# Tuning a minibinder against centromere protein X

The starting design is an 87-residue helical minibinder, modelled against centromere protein X from Euechinoidea, a group of sea urchins.

Target sequence: MASTSTSSHEDITFKQGTIQRLLQKNFKEEKTKINKDALVLIVELSRIFVNEGACRSAQQAKSEQAMVVEPRHLEKVLPQLLLDF

Starting binder: SRIRDLVKKVFKEKGREDVFEELEKHVNENAEKLRKAGLSESETEVYEAAFYFAGLLLFLQFSSSDGGKMSPENREILKKFLKELAQ

Modelled complex:
């Protein structure tokens, strides 16, 4: 089954530095940063979350017989997406 | 989008609009990659919204099953966010 899923070509993801700033808003010193292995996992989890959100949005649009997927479809699936993660 | 605007509002209320600006720069960079990959404008907007929300979760220190790291205050912020979004 070939899907030209947009995620198949390039990983659309967060940079580790951006994640560090997001997670350490009150900061703990640069030296006390998150373990590198944990950062990699968080980056990967974030990428999976975004792709799943986009996928469920497209499914929602299809179930409504909408002509195009739009952010409002993400809004509808977001609560359940959050519960599933 | 509504998601982007509400996310920005949370960062501003926490005094960290600087971090939101960095998040937004990154979202825009990813959006350009998606457009080059052939996604439509509406599809790209959905991904952008998803990125903003994911950034919000990270900012509120969402950590699935990690022993409940999100503070009660931040949990209330997330609840309010979801309620405003559902309206």
């Amino acid at each position: 089954m070939a899907s030209t899923s947009t995620s198949s070509h390039e990983d659309i993801t967060f940079k580790q530095g951006t994640i560090q700033r997001l997670l350490q808003k009150n900061f703990k010193e640069e030296k006390t940063k998150i373990n590198k292995d944990a950062l990699v996992l968080i980056v990967e989890l974030s990428r999976i979350f975004v792709n799943e959100g986009a996928c469920r949005s497209a499914q929602q649009a299809k179930s409504e017989q909408a002509m195009v997927v739009e952010p409002r479809h993400l809004e509808k699936v977001l609560p359940q997406l959050l519960l599933d993660f | 989008s509504r998601i982007r605007d509400l996310v920005k509002k949370v960062f501003k209320e926490k005094g960290r609009e600087d971090v939101f600006e960095e998040l937004e720069k990154h979202v825009n960079e990813n959006a350009e990659k998606l457009r080059k990959a052939g996604l439509s404008e509406s599809e790209t907007e959905v991904y952008e919204a998803a990125f903003y929300f994911a950034g919000l979760l990270l900012f509120l220190q969402f950590s699935s099953s990690d022993g409940g790291k999100m503070s009660p205050e931040n949990r209330e912020i997330l609840k309010k966010f979801l309620k405003e979004l559902a309206q």

Binder helix 3 lies along a largely hydrophobic surface that includes target F14, F49, V50 and L82. Helix 2 follows the target's I12 to K15 loop and the helix after it, while helices 1 and 4 meet target E75. All structures and binding outcomes here are computed, not measured.

Each variant makes one mutation in the incumbent, the best design so far. Residues belong to the binder unless marked as the target's.

## L34->F

Does L34->F cost us any binding? Yes, the model predicts a loss. Both side chains rest on target I12 from helix 2, so the ring finds no new partner, and K33 now lies near the like-charged target K15. The bulkier residue may fit this edge less comfortably. We keep leucine.

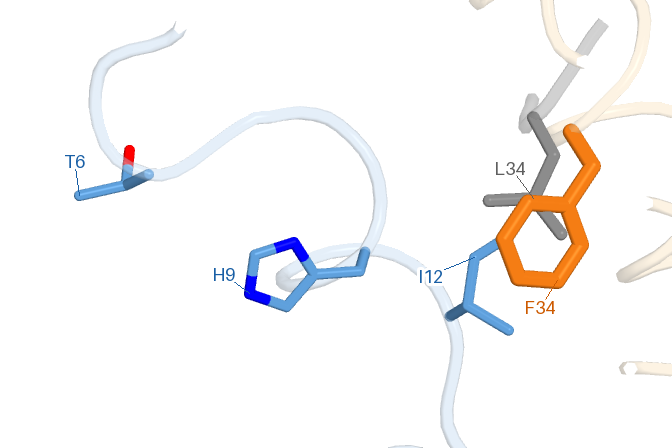
L34->F near target H9 and I12, with the old side chain gray, the new one orange and target residues blue. Only one of the repeated predictions is pictured each time, with dashes for its possible hydrogen bonds; a bond that most other predictions lack is treated as absent in the text.

## L39->P

Is L39->P a gain, a loss or neutral? Neutral, by prediction. Neither residue makes a lasting target contact, and the loop between helices 2 and 3 apparently accommodates proline's restricted backbone. Leucine stays.

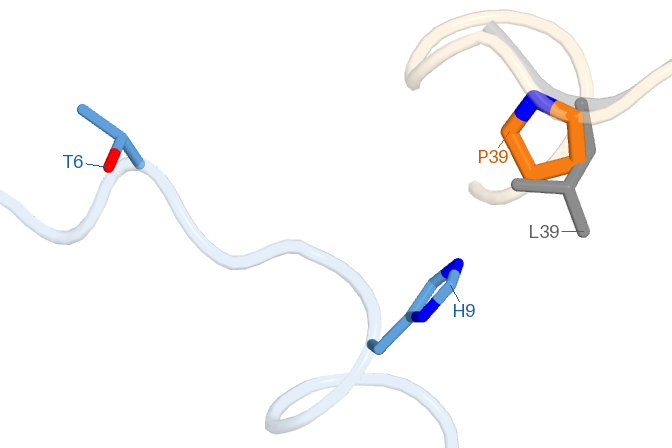
L39->P with target T6 and H9.

## Q61->M

Would I regret ordering Q61->M? Not really, as predicted binding is about the same. On helix 3, glutamine only grazes target L23 and K25, and methionine settles against nothing on the target. The incumbent stands.

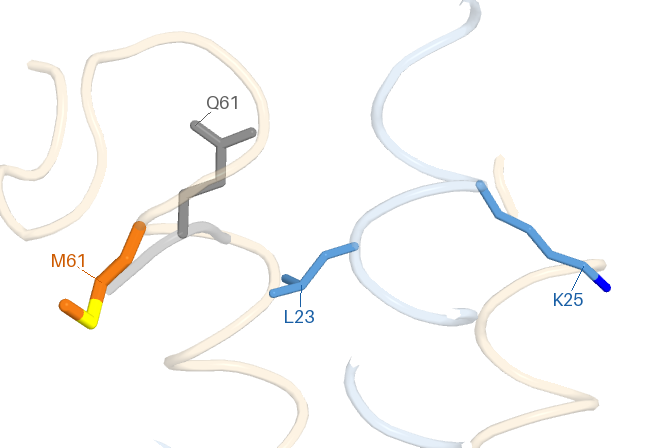
Q61->M with target L23 and K25.

## G55->R

Would G55->R help or hurt the interaction? It is predicted to hurt badly. Glycine lets helix 3 just brush target F14 and L22. Arginine finds no steady partner and the binder shifts on the target, suggesting there is no room for a long, charged side chain. We keep glycine.

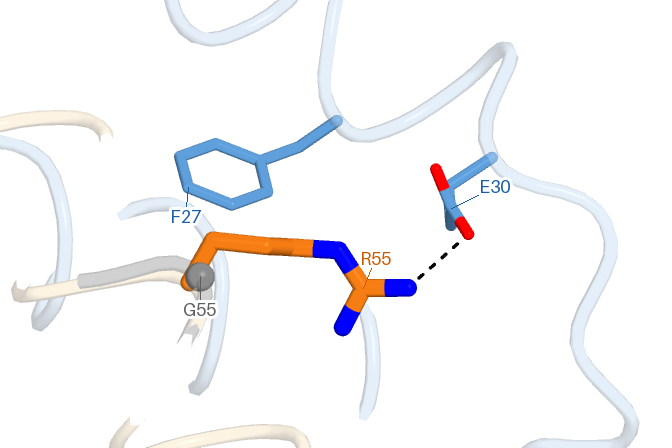
G55->R with target F27 and E30, the old binder overlaid on the new pose.

## N74->H

Should I expect N74->H to leave binding intact or change it? Expect it to stay intact. This helix 4 asparagine only skims target K25, and histidine makes no lasting contact, so little seems to be at stake. It is not carried forward.

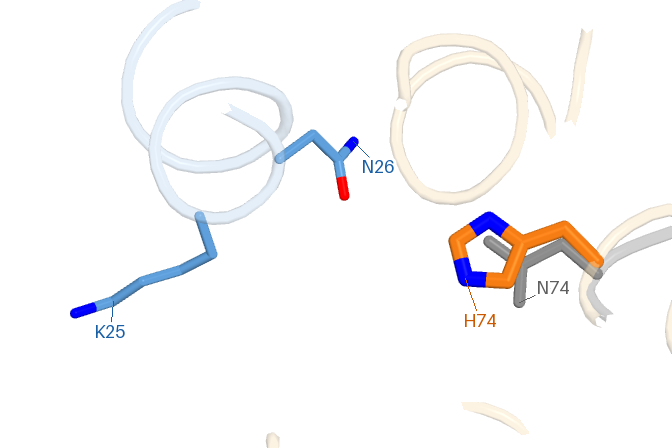
N74->H with target K25 and N26.

## K33->E

Does K33->E improve complementarity? Yes, predicted binding improves. Lysine and glutamate both lean on target I12. Elsewhere on helix 2, L34 reaches target H9, and E22 gains packing on target L22 and a salt bridge to target K25. A negative charge plausibly suits the neighbourhood of target K15, though the mutated residue's own contacts do not establish that. This variant becomes the incumbent.

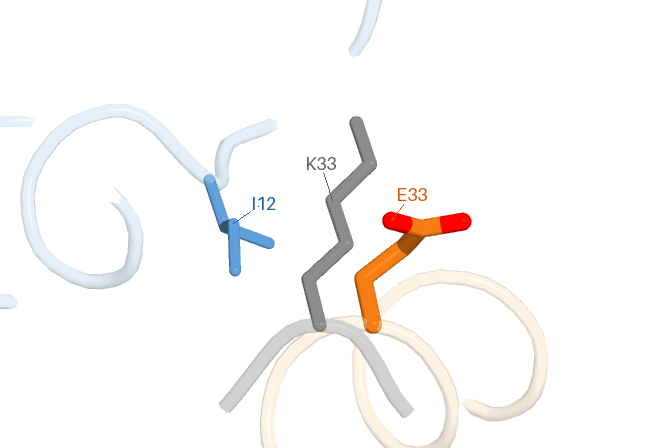
K33->E beside target I12.

## A49->S

Is there a binding cost to A49->S? No, modelled binding holds. Either small residue on helix 3 makes only glancing contact with target P71 and L74. The hydroxyl gains no hydrogen bond to the target, and S1 loses contact with target P71. Alanine stays.

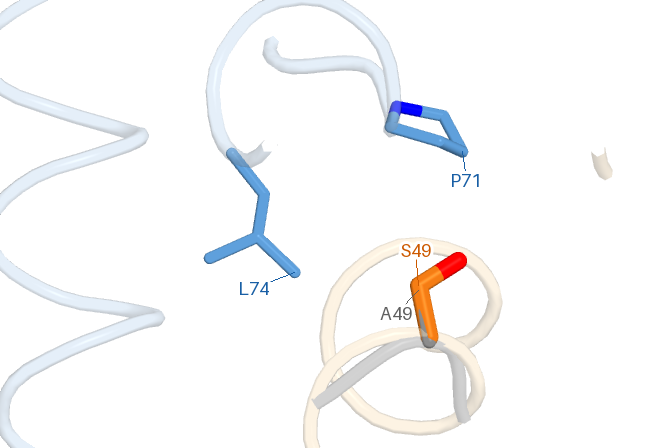
A49->S with target P71 and L74.

## A50->Y

Does A50->Y count as a gain, a loss or neutral? A large predicted loss. Alanine sits against target V50 in the middle of helix 3's binding face. With tyrosine, the model cannot place the binder reliably, so new contacts cannot be read. The ring is probably too big for the space, and we keep alanine.

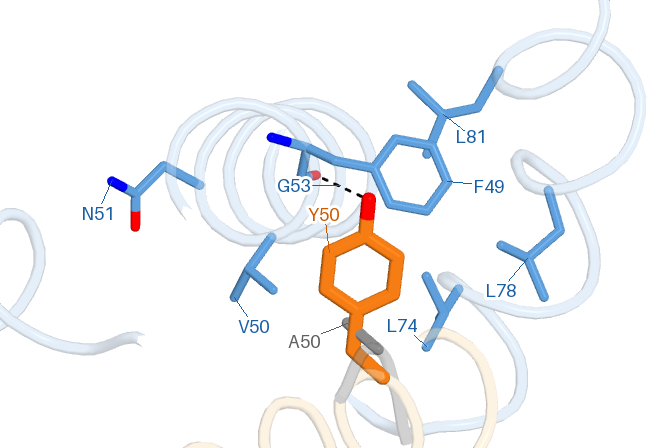
A50->Y among target F49, V50, G53 and L74.

## R2->Y

Is R2->Y an order I'd regret? Not really, since computed binding hardly moves. Arginine, on helix 1, both lies against target E75 and forms a salt bridge with it. Tyrosine keeps only the packing, which suggests the charge pair is dispensable. The incumbent is unchanged.

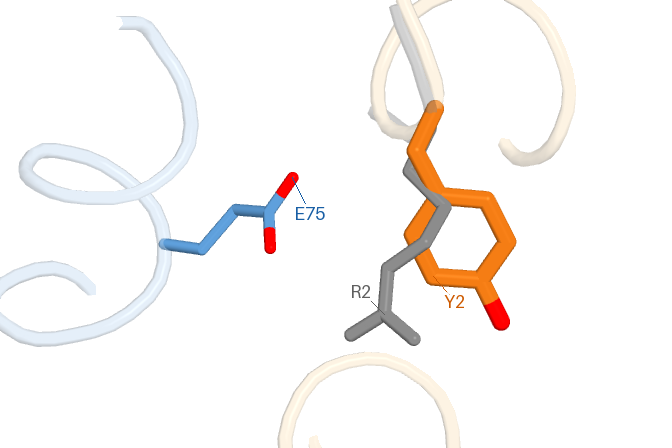
R2->Y beside target E75.

## H26->F

Will H26->F help or hurt? Hurt, the model predicts. In the incumbent, this helix 2 histidine rests on target T18. Phenylalanine adds contact with target F14, but the E22 salt bridge to target K25 and the N30 contact with target I12 disappear. A ring unable to hydrogen bond may be a poor match for this partly polar site. Histidine stays.

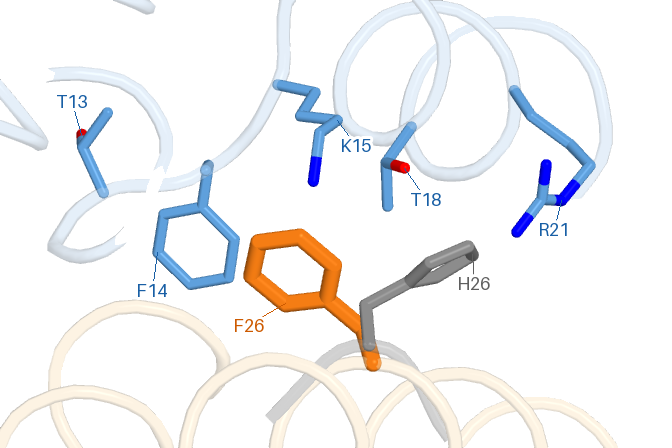
H26->F with target F14, K15 and T18.

## Y47->D

Should binding survive Y47->D intact, or change? Expect it to change, much for the worse. From helix 3, tyrosine covers target H9, V50 and A54 and hydrogen bonds to target N51. Aspartate leaves the model without a trustworthy arrangement of the complex, probably because a short, charged group cannot replace a ring on this largely nonpolar patch. We keep tyrosine.

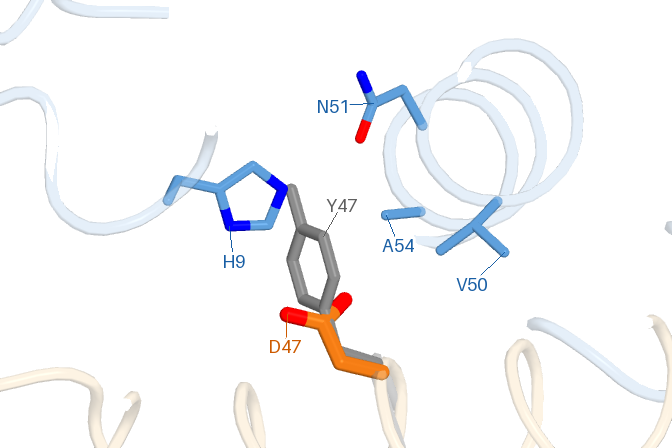
Y47->D with target H9, V50, N51 and A54.

## V27->I

Does V27->I make for a better fit? Yes, binding is predicted to improve. Valine has no steady target contact, whereas the slightly longer isoleucine just reaches target F14. Along helix 2, N30 also gains a hydrogen bond to target K15. The extra carbon may help seat the helix against the target loop. This is the new incumbent.

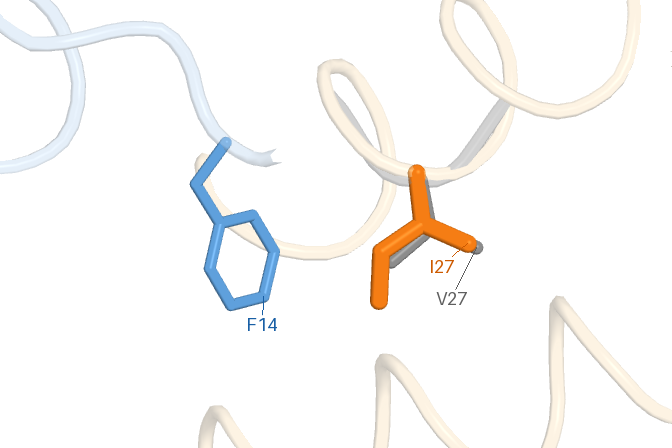
V27->I beside target F14.

## A54->L

Do we give up any binding with A54->L? Yes, a great deal in the prediction. Alanine tucks helix 3 against target F14 and F49. Leucine keeps target F49 and reaches target S46 and V50, but leaves target F14. Packing is also lost at distant sites, including R2 on target E75 and N30 on target I12, as though the larger side chain wedges the surfaces apart. Alanine stays.

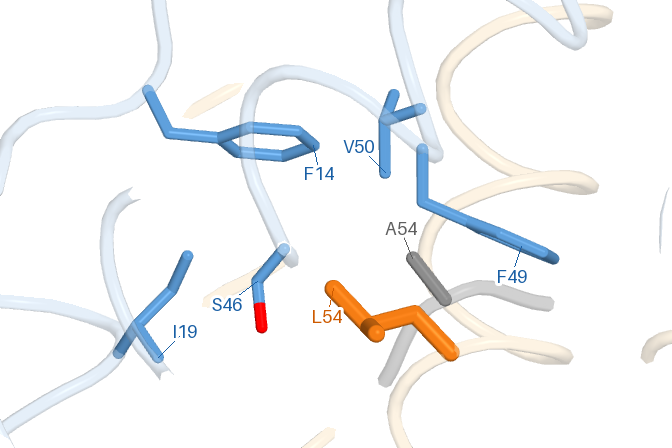
A54->L among target F14, S46, F49 and V50.

## Q61->M with E33 and I27

On this background, is Q61->M a gain, a loss or neutral? The prediction is again neutral. Neither glutamine nor methionine holds a contact with the target here, so the added hydrophobicity has no evident use. We keep glutamine.

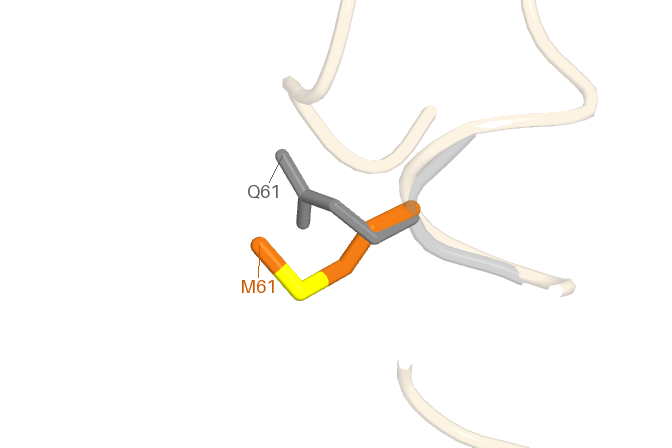
Q61->M, with no target residue close enough to draw.

## K14->F

Would ordering K14->F be cause for regret? Not on binding, which is predicted to stay much the same. This helix 1 position has no steady partner on the target, whether it carries a charge or a ring. Lysine stays.

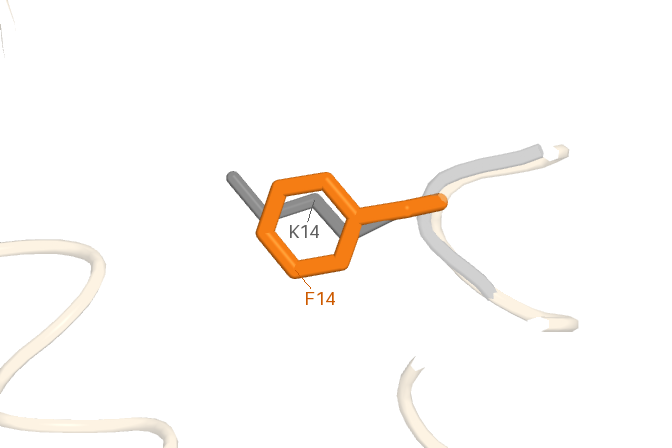
K14->F, with no target residue near enough to show.

## A49->S with E33 and I27

Does A49->S help or hurt on this background? Neither, according to the model. Serine skims target P71 and L74 just as alanine does, so this rim position seems to accept either small side chain. The incumbent remains.

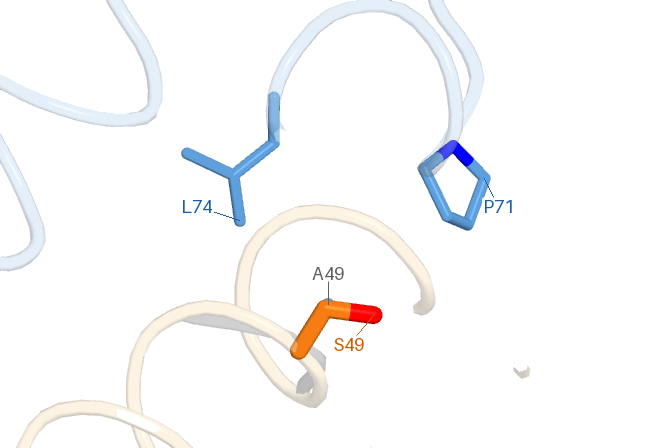
A49->S next to target P71 and L74.

## A50->L

Should I expect A50->L to preserve binding or alter it? Expect a change for the worse. Alanine touches only target V50, while leucine also meets target G53, A54 and L74. Yet H26 loses its hydrogen bond to the backbone of target K15, gaining one to target T18, and N30 leaves target I12. As with tyrosine, extra bulk probably disturbs how the binder sits, despite the added local contact. We keep alanine.

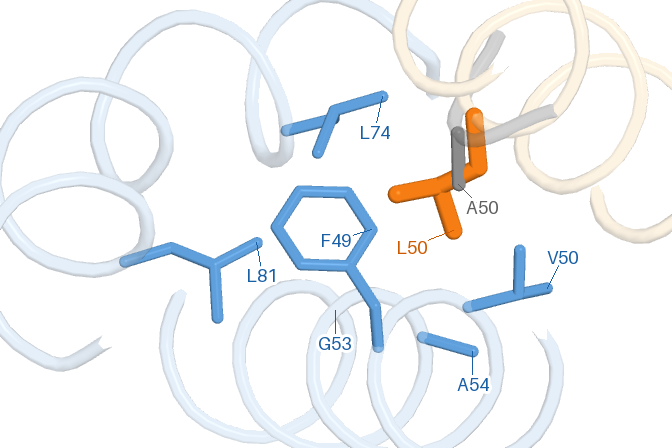
A50->L among target V50, G53, A54 and L74.

## H26->D

Does H26->D improve complementarity with the target? Yes, modelled binding improves. In the incumbent, histidine contacts target F14, K15 and T18 and hydrogen bonds to the backbone of target K15. Aspartate keeps all of this, adding a salt bridge to that lysine and a hydrogen bond to target T18. E29 also pairs with target K15 as E33 lets go, and I27 now rests firmly on target F14. Together with the phenylalanine result, this suggests the site favors a polar, ideally acidic, residue. The variant becomes the incumbent.

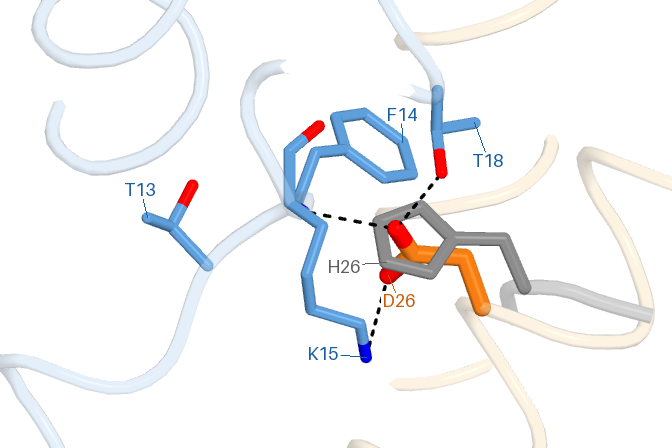
H26->D with target F14, K15 and T18.

## The resulting design

The best design carries K33->E, V27->I and H26->D, all on helix 2. Its predicted binding is far better than that of the starting design, and the model is confident in its interface.

Final binder: SRIRDLVKKVFKEKGREDVFEELEKDINENAEELRKAGLSESETEVYEAAFYFAGLLLFLQFSSSDGGKMSPENREILKKFLKELAQ

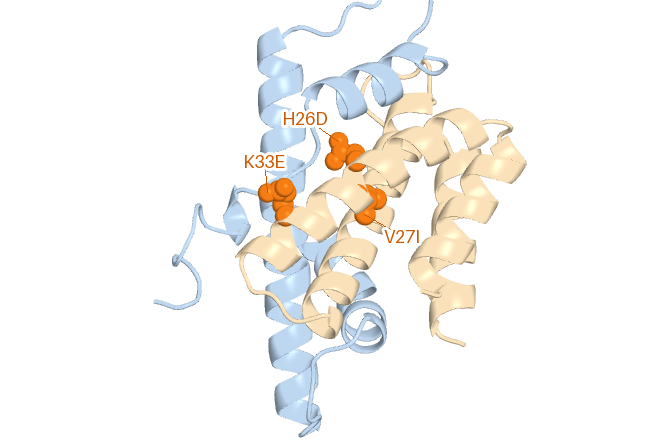
The final complex, with the target pale blue, the binder pale orange and the mutated side chains as orange spheres.

## What this target wants

The predictions favor a close-fitting hydrophobic face on helix 3. Y47 covers target H9, V50 and A54 and supplies hydrogen bonds, while A50, A54 and G55 appear to need to stay small. F51, F53, L57 and L58 provide further packing around target F14, I19, F49 and L82, though they were never mutated.

On helix 2, the predictions favor acidic residues near target K15, with aspartate at 26 and glutamate at 33. Moderate aliphatic side chains suit the adjacent nonpolar spots: isoleucine at 27 against target F14, and leucine at 34 against target I12.

The changes predicted to be worth avoiding are bulk at 50, 54 or 55, aspartate in place of Y47, and phenylalanine at 26 or 34. The substitutions tried at 2, 14, 39, 49, 61 and 74 make little computed difference.